Q: Which surface of the target does this nanobody cover?

A: The target is a bacterial alanine racemase N-terminal domain-containing protein, possibly just one domain of it. The nanobody covers a helix near the end of the chain, the loop after it and the neighbouring strands. All structures and outcomes here are computed, not measured, so real binding may differ.

Q: The target sequence is: MPVYLDPQSLGLQPQTIIEEIDCNTIAIVIHRKSRIIMADGKKILAKAEKITNALPDRKVILKTSAPVCRKTLQYLAVNGIEISNY

The starting nanobody is: EVQLVESGGGLVQPGGSLRLSCAASGFTFSGSVMSWVRQAPGKGLEWIGVIFVKGQTRYNPSLKSLVTISRDNSKNTLYLQMNSLRAEDTATYYCARNDVWDFFDGSYSFDIWGQGTTVTVSS

Folding the sequences together gives this model.
Amino acid sequence: MPVYLDPQSLGLQPQTIIEEIDCNTIAIVIHRKSRIIMADGKKILAKAEKITNALPDRKVILKTSAPVCRKTLQYLAVNGIEISNY
Amino acid sequence: EVQLVESGGGLVQPGGSLRLSCAASGFTFSGSVMSWVRQAPGKGLEWIGVIFVKGQTRYNPSLKSLVTISRDNSKNTLYLQMNSLRAEDTATYYCARNDVWDFFDGSYSFDIWGQGTTVTVSS
């Protein structure tokens, strides 16, 4: 059963979907068909930084159904954001 | 040529502190994810931790209280601060560049390794 966190308690907009994957891992969830590009990657990293500030012991990942462009994949990875495609 | 050179190893008493350095050349250090790894005599490799391009760190949970990883991108240098050293921390310490694509497989692999610097903790 998915467990969702309250995004506003983490300083995020209410439409942001934040899933607790396990006791160590939190996911930003993006379900869409359009490709995730660099502009999206920058926004995702900014959200991840807010989560880390609130929960510094948790790893933040991106969980998405969308294709992710290669440059954006690298950008997120070098900033510690792993990607789970479904 | 791509190179990582560790320094700062030596003999230290139990309870002491030591700071290791790793000088990087031949690649864009500021854009690289870097790790420290150690190998005690007769043992396998033990990952210590990783530092990402903006300075976020993750550590081996068994070592988290003893170590701090930092980087100075203006000097192309990676650091490992070790405190409260014990005899079991005697090892060769390596810096390594992470292969970033292996993060998606849930594994850590390294495509560039230093030669290592030896730390001996002796009473």
């Amino acid at each position: 059963m998915p467990v969702y966190l309250d995004p506003q308690s983490l300083g995020l907009q209410p439409q942001t979907i934040i899933e607790e994957i396990d006791c160590n891992t939190i996911a930003i969830v993006i379900h869409r068909k359009s490709r995730i590009i660099m502009a999206d990657g920058k926004k995702i990293l900014a959200k991840a930084e807010k989560i880390t500030n609130a929960l510094p012991d948790r790893k933040v990942i991106l969980k998405t159904s969308a294709p992710v462009c290669r440059k954006t994949l690298q950008y997120l990875a070098v900033n510690g954001i792993e990607i789970s495609n479904y | 040529e791509v190179q990582l050179v560790e320094s700062g190893g030596g003999l230290v008493q139990p309870g002491g502190s030591l700071r290791l350095s790793c000088a990087a050349s031949g690649f864009t250090f500021s854009g690289s994810v870097m790790s420290w790894v150690r190998q005690a005599p007769g043992k396998g490799l033990e990952w210590i931790g990783v530092i990402f391009v903006k300075g976020q760190t993750r550590y081996n949970p068994s070592l988290k209280s003893l170590v701090t990883i930092s980087r100075d991108n203006s000097k192309n240098t990676l650091y490992l601060q070790m405190n409260s050293l014990r005899a079991e921390d005697t090892a060769t310490y390596y810096c390594a560049r992470n292969d970033v694509w292996d993060f998606f497989d849930g594994s850590y692999s390294f495509d560039i390794w230093g030669q290592g610097t030896t730390v001996t903790v002796s009473s």

With each chain numbered sequentially, where do they meet?

A: The binder's Val33 in CDR1, Phe52 and Val53 in CDR2, and Val100 in CDR3 gather around target Val78. Further along CDR3, Trp101, Phe103 and Phe104 lie against the helix and the following strand.

Q: What does Arg58Trp/Phe103Met do to the binder?

A: It ranks lower than the start, which remains the baseline. In CDR2, Arg58 forms a salt bridge with target Glu82 and a hydrogen bond to the backbone of target Gly80, while binder Phe103 rests against that same glutamate. Tryptophan cannot supply the charge, a plausible cost, but the mutant has no reliable placement to confirm this.

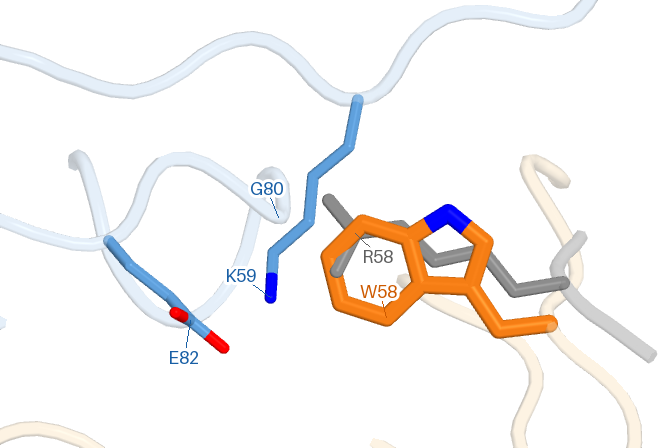
Arg58Trp near target Lys59, Gly80 and Glu82, with the old side chain gray, the new one orange and target residues blue. Only one of the repeated predictions is pictured each time, with dashes for its possible hydrogen bonds; the text follows the consensus of the predictions, so the two can differ.

Q: And Phe52Leu/Val53Tyr?

A: This mutant is predicted to bind far more weakly. Both original residues contact target Val78 and Asn79, and Val53 makes a backbone hydrogen bond with the former. The new contacts are uncertain, though shrinking one side chain while enlarging its neighbour may spoil a close fit.

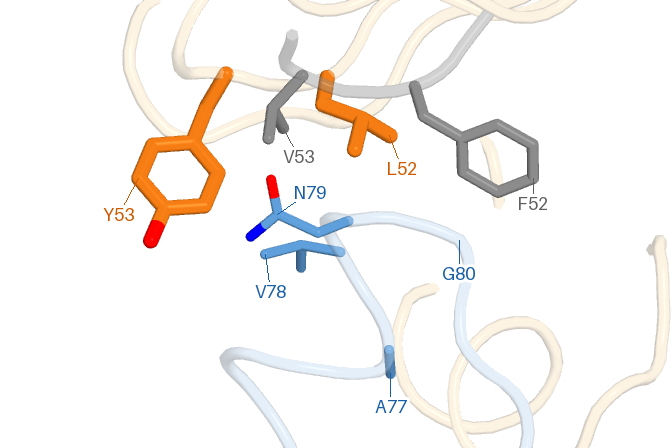
Phe52Leu/Val53Tyr beside target Ala77, Val78, Asn79 and Gly80.

Q: How does Arg58Tyr/Phe104Leu fare?

A: It ranks far lower and cannot be positioned with confidence. The charge facing target Glu82 disappears, as does the ring lying on target Leu73, Ala77 and Ile83. Either loss could matter.

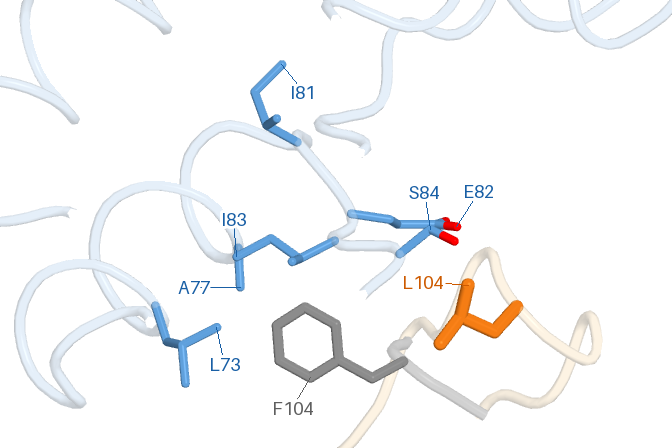
Phe104Leu laid onto the earlier pose, near target Leu73, Ala77 and Ile83.

Q: What about Trp101Asp/Asp105Val in CDR3?

A: The pair is expected to enhance affinity and becomes the baseline. Where Trp101 leans on target Arg70 and Gln74, aspartate makes a salt bridge and a hydrogen bond, respectively. Asp105 has no stable partner, whereas valine packs against target Ile61 and Glu82 and bonds backbone to backbone with target Ile83. Valine favors extended backbones, which may suit this strand.

Binder Arg58 and Phe103 also gain packing on the target loop, while Val53 loses touch with target Asn79. Neither mutation can be credited alone.

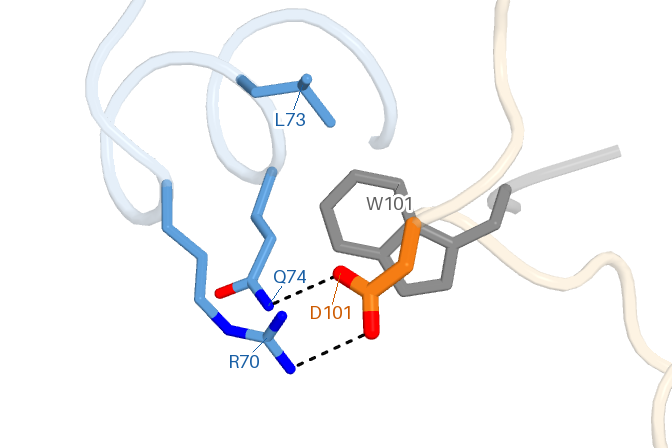
Trp101Asp with target Arg70, Leu73 and Gln74.

Q: What happens with Arg58Asp/Phe104Tyr?

A: It is far inferior to the new baseline by the score. Aspartate would put a negative charge by target Glu82, perhaps turning attraction into repulsion, and tyrosine adds a hydroxyl to the ring on target Leu73 and Ile83. Without a dependable pose, their effects remain conjecture.

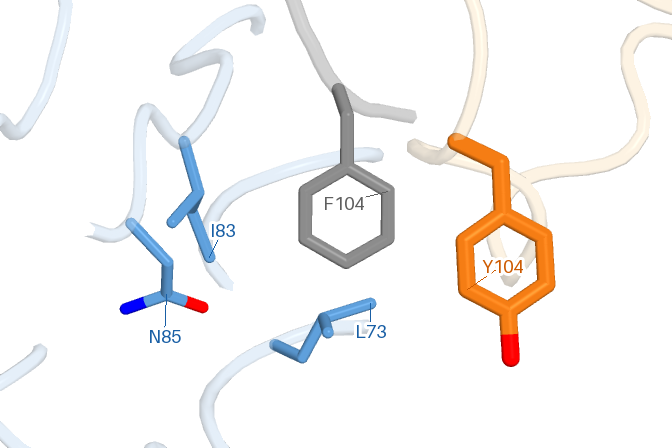
Phe104Tyr laid onto the earlier pose, near target Leu73, Ile83 and Asn85.

Q: And Asp99Asn/Phe104Tyr?

A: This ranks higher, and both mutations are kept. Position 99 loses a charge but has no lasting target contact either way. Tyrosine retains the packing on target Leu73 and Ile83, and binder Val105 now reaches target Ser84. These small shifts don't clearly explain the gain, but they suggest that Arg58Asp is the previous mutant's main problem, since tyrosine fits here.

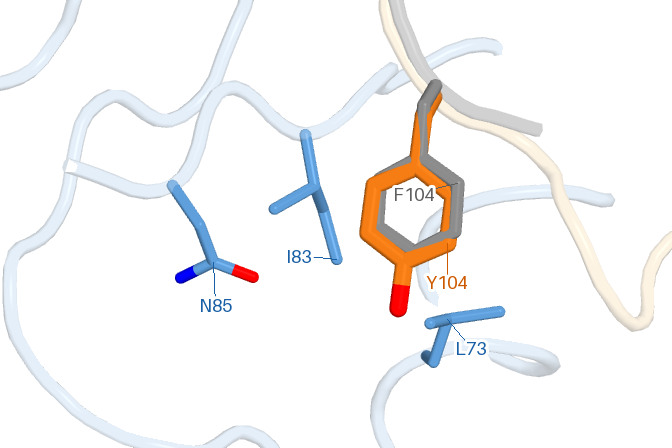
Phe104Tyr with target Leu73, Ile83 and Asn85.

Q: What comes of Met34Leu/Gln56Asn?

A: Predicted affinity is about the same, so the baseline stays. Position 34 in CDR1 makes no stable contact, and either amide at 56 in CDR2 only grazes target Asn79. Binder Arg58 loses its packing against target Gly80 at no evident cost.

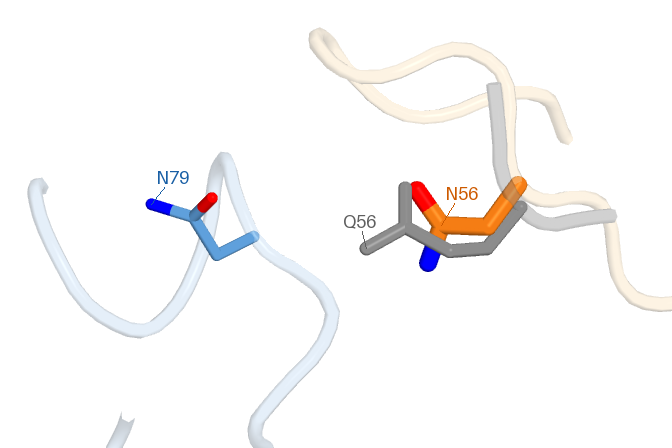
Gln56Asn beside target Asn79.

Q: And Met34Leu/Ser107Gln?

A: It ranks about level and is not adopted. Neither position engages the target steadily before or after, which probably explains the tolerance.

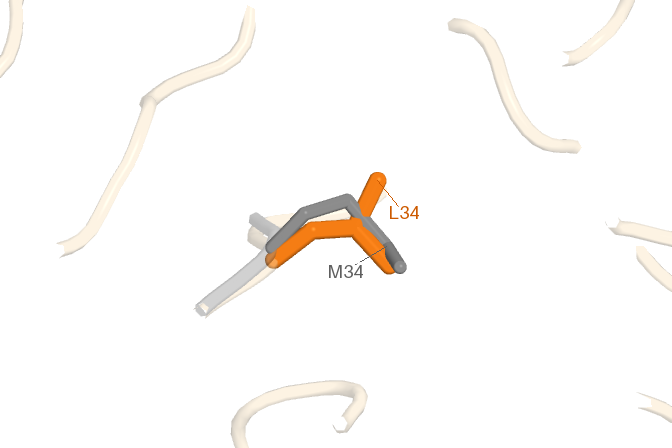
Met34Leu, with no target residue close enough to draw.

Q: How about Asp102Asn/Ser107Gln?

A: Expected affinity is essentially unchanged, and the baseline holds. Either residue at 102 just brushes target Leu73, and 107 remains without a partner. The salt bridge from binder Asp101 to target Arg70 drops out, hinting that it is dispensable.

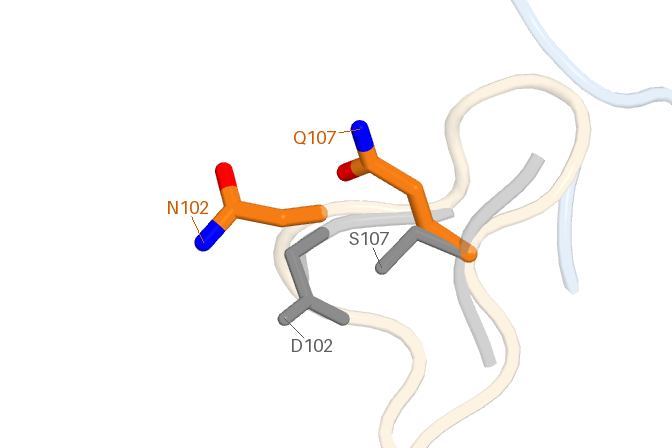
Asp102Asn/Ser107Gln, with no target residue within drawing range.

Q: What does Arg58Trp/Val105Ile do?

A: It is expected to reduce affinity greatly. Isoleucine keeps all of valine's contacts. Tryptophan, however, lies against the target's own Asp57, Arg58 and Lys59, giving up the bonds to target Gly80 and Glu82. That points to binder position 58, where packing seems a poor substitute for polar bonds.

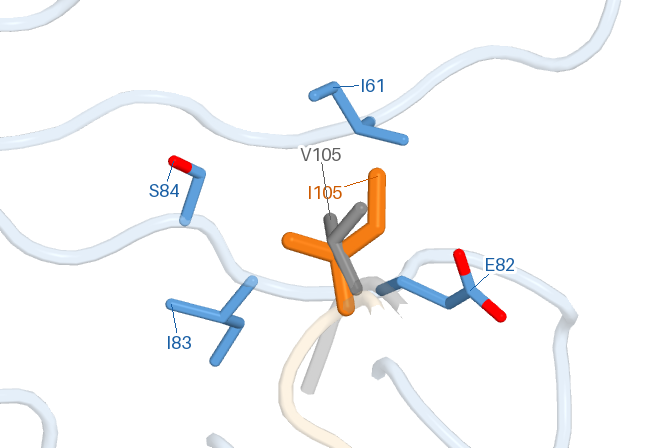
Val105Ile with target Ile61, Glu82, Ile83 and Ser84.

Q: And Gln56Asn/Asp102Asn/Ser107Gln?

A: It is comparable by the score and is not carried forward. Positions 56 and 102 still only skim target Asn79 and Leu73, and 107 finds no steady contact, so these polar swaps appear peripheral.

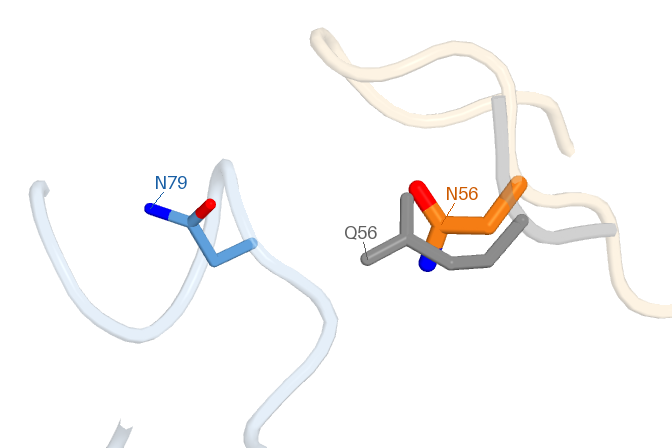
Gln56Asn next to target Asn79.

Q: How does Val53Ile/Asp101Glu/Phe103Asn compare?

A: It is predicted to bind more weakly. Ile53 preserves the contacts with target Val78. The longer Glu101 keeps the salt bridge to target Arg70 but loses the hydrogen bond to Gln74.

In the baseline, Phe103 spreads across target Ala77, Gly80, Ile81 and Glu82. Asparagine keeps its backbone bond to target Ile83 and adds hydrogen bonds to the target backbone at Leu73 and Ile81, yet packs only against Leu73 and Ala77. Binder Arg58 also loses packing on target Gly80. The new bonds may not repay the lost ring, though the mutations aren't separated.

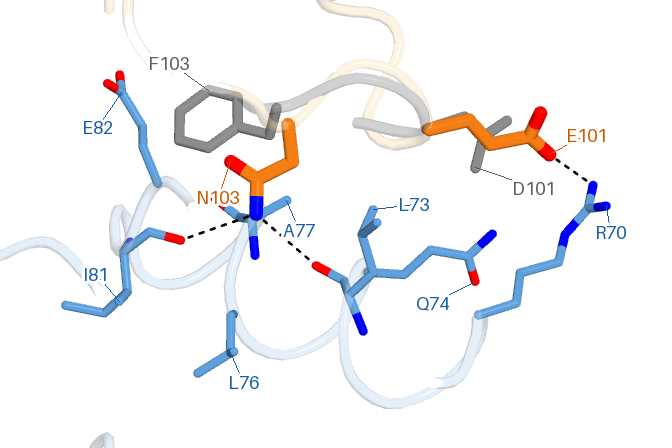
Phe103Asn/Asp101Glu near target Arg70, Leu73, Gln74, Ala77 and Ile81.

Q: What about Phe103Met/Tyr104Phe/Tyr108Met?

A: This mutant ranks lower. Met103 retains only target Ala77, losing the loop contacts and the backbone bond to Ile83. Met108 gives up tyrosine's hydrogen bond and packing with target Glu82. Phe104 keeps the same partners, and binder Val100 shifts from target Ala77 to Val78. The losses at 103 and 108 seem the likeliest causes.

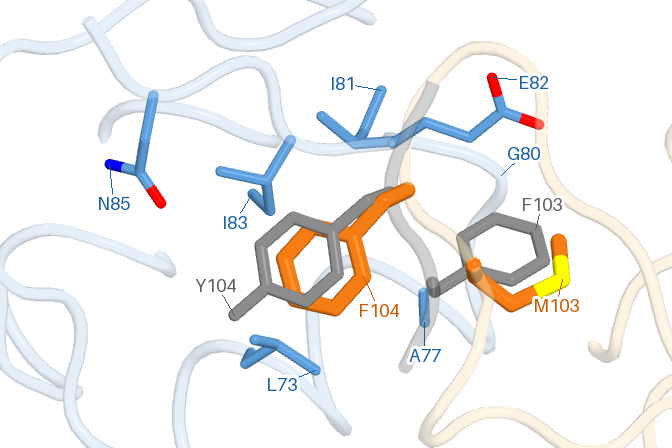
Phe103Met/Tyr104Phe near target Leu73, Ala77, Glu82 and Ile83.

Q: And Lys54Gly/Arg58Lys?

A: Predicted binding is far weaker. In the baseline, Lys54 in CDR2 forms a salt bridge with target Glu49, which glycine cannot make. Lysine at 58 keeps the charge but lacks arginine's broad, branched tip, which may be needed to hold target Gly80 and Glu82 together. No trustworthy pose is available to settle this.

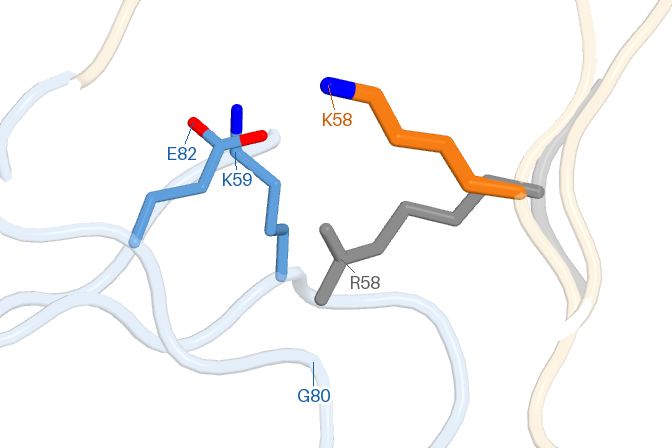
Arg58Lys near target Lys59, Gly80 and Glu82.

Q: What is the result of Met34Leu/Val53Ile/Asp102Asn?

A: It is predicted to bind more tightly and becomes the baseline. Leu34 has no stable contact, Ile53 keeps valine's packing and backbone bond with target Val78, and Asn102 still grazes target Leu73, so the contacts don't explain the gain. The mutations at 34 and 102 look neutral in other combinations, so isoleucine's extra carbon may improve the fit, but no mutant isolates it.

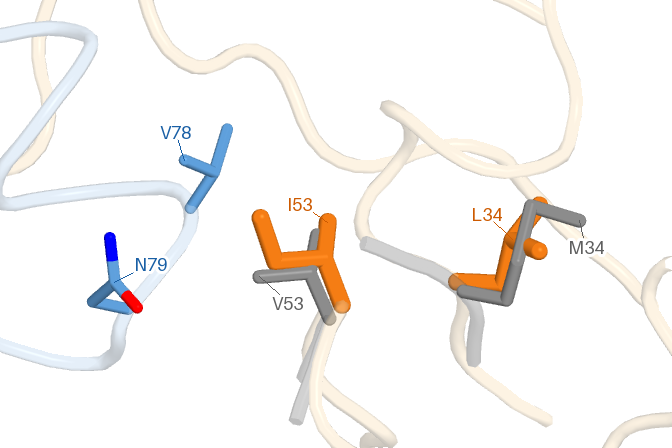
Val53Ile/Met34Leu with target Val78 and Asn79.

Q: And Asn102Gly/Tyr104Phe?

A: It is inferior by the score. Gly102 remains at the fringe of target Leu73, while Phe104 keeps target Ile83 but loses Leu73. Glycine may loosen CDR3, or the missing hydroxyl may let the ring shift.

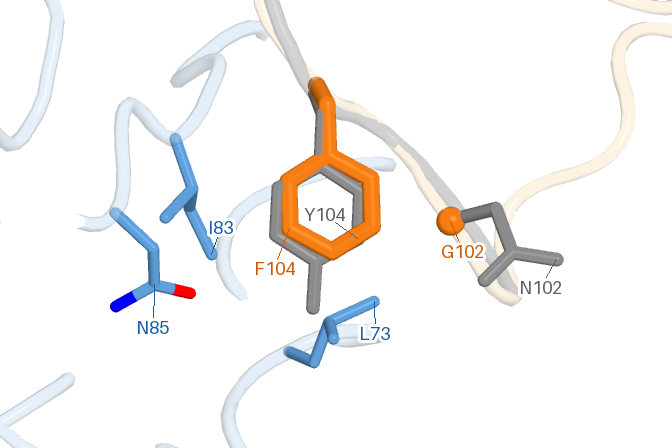
Tyr104Phe/Asn102Gly near target Leu73, Ile83 and Asn85.

Q: Which design is best overall?

A: The one carrying Met34Leu/Val53Ile/Asp99Asn/Trp101Asp/Asp102Asn/Phe104Tyr/Asp105Val. It ranks far higher than the start, and its interface is predicted with confidence.

Its sequence is: EVQLVESGGGLVQPGGSLRLSCAASGFTFSGSVLSWVRQAPGKGLEWIGVIFIKGQTRYNPSLKSLVTISRDNSKNTLYLQMNSLRAEDTATYYCARNNVDNFYVGSYSFDIWGQGTTVTVSS

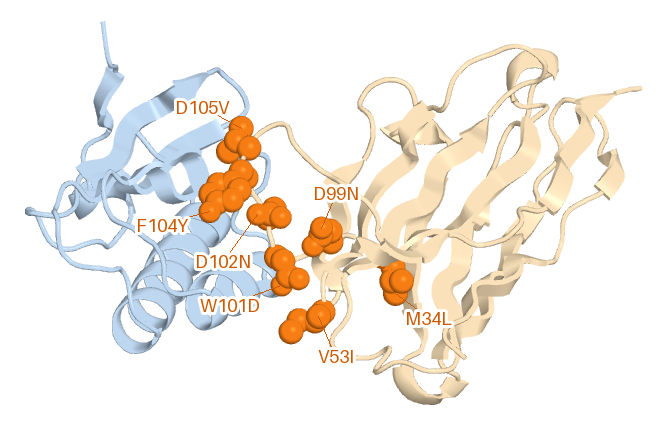
The final complex, with the target pale blue, the binder pale orange and side chains that differ from the start as orange spheres.

Q: What does this target want from a binder?

A: The predictions favor arginine at binder position 58, bonded to target Gly80 and Glu82, and hydrophobic Val33, Phe52 and Ile53 around target Val78. In CDR3 they favor Phe103 across the target loop, Tyr104 on target Leu73 and Ile83, and a compact valine at 105, with the backbones of 103 and 105 bonded to that target strand. Polar pairs complete the site: binder Lys54 with target Glu49, binder Asp101 with target Arg70 and Gln74, and binder Tyr108 with target Glu82.

They argue against replacing binder Arg58, since every mutant doing so ranks lower, and against removing the rings at 52, 103, 104 or 108. The swaps at 56 and 107 seem to matter little. Because the mutations always come in combination, each single-position preference is an inference.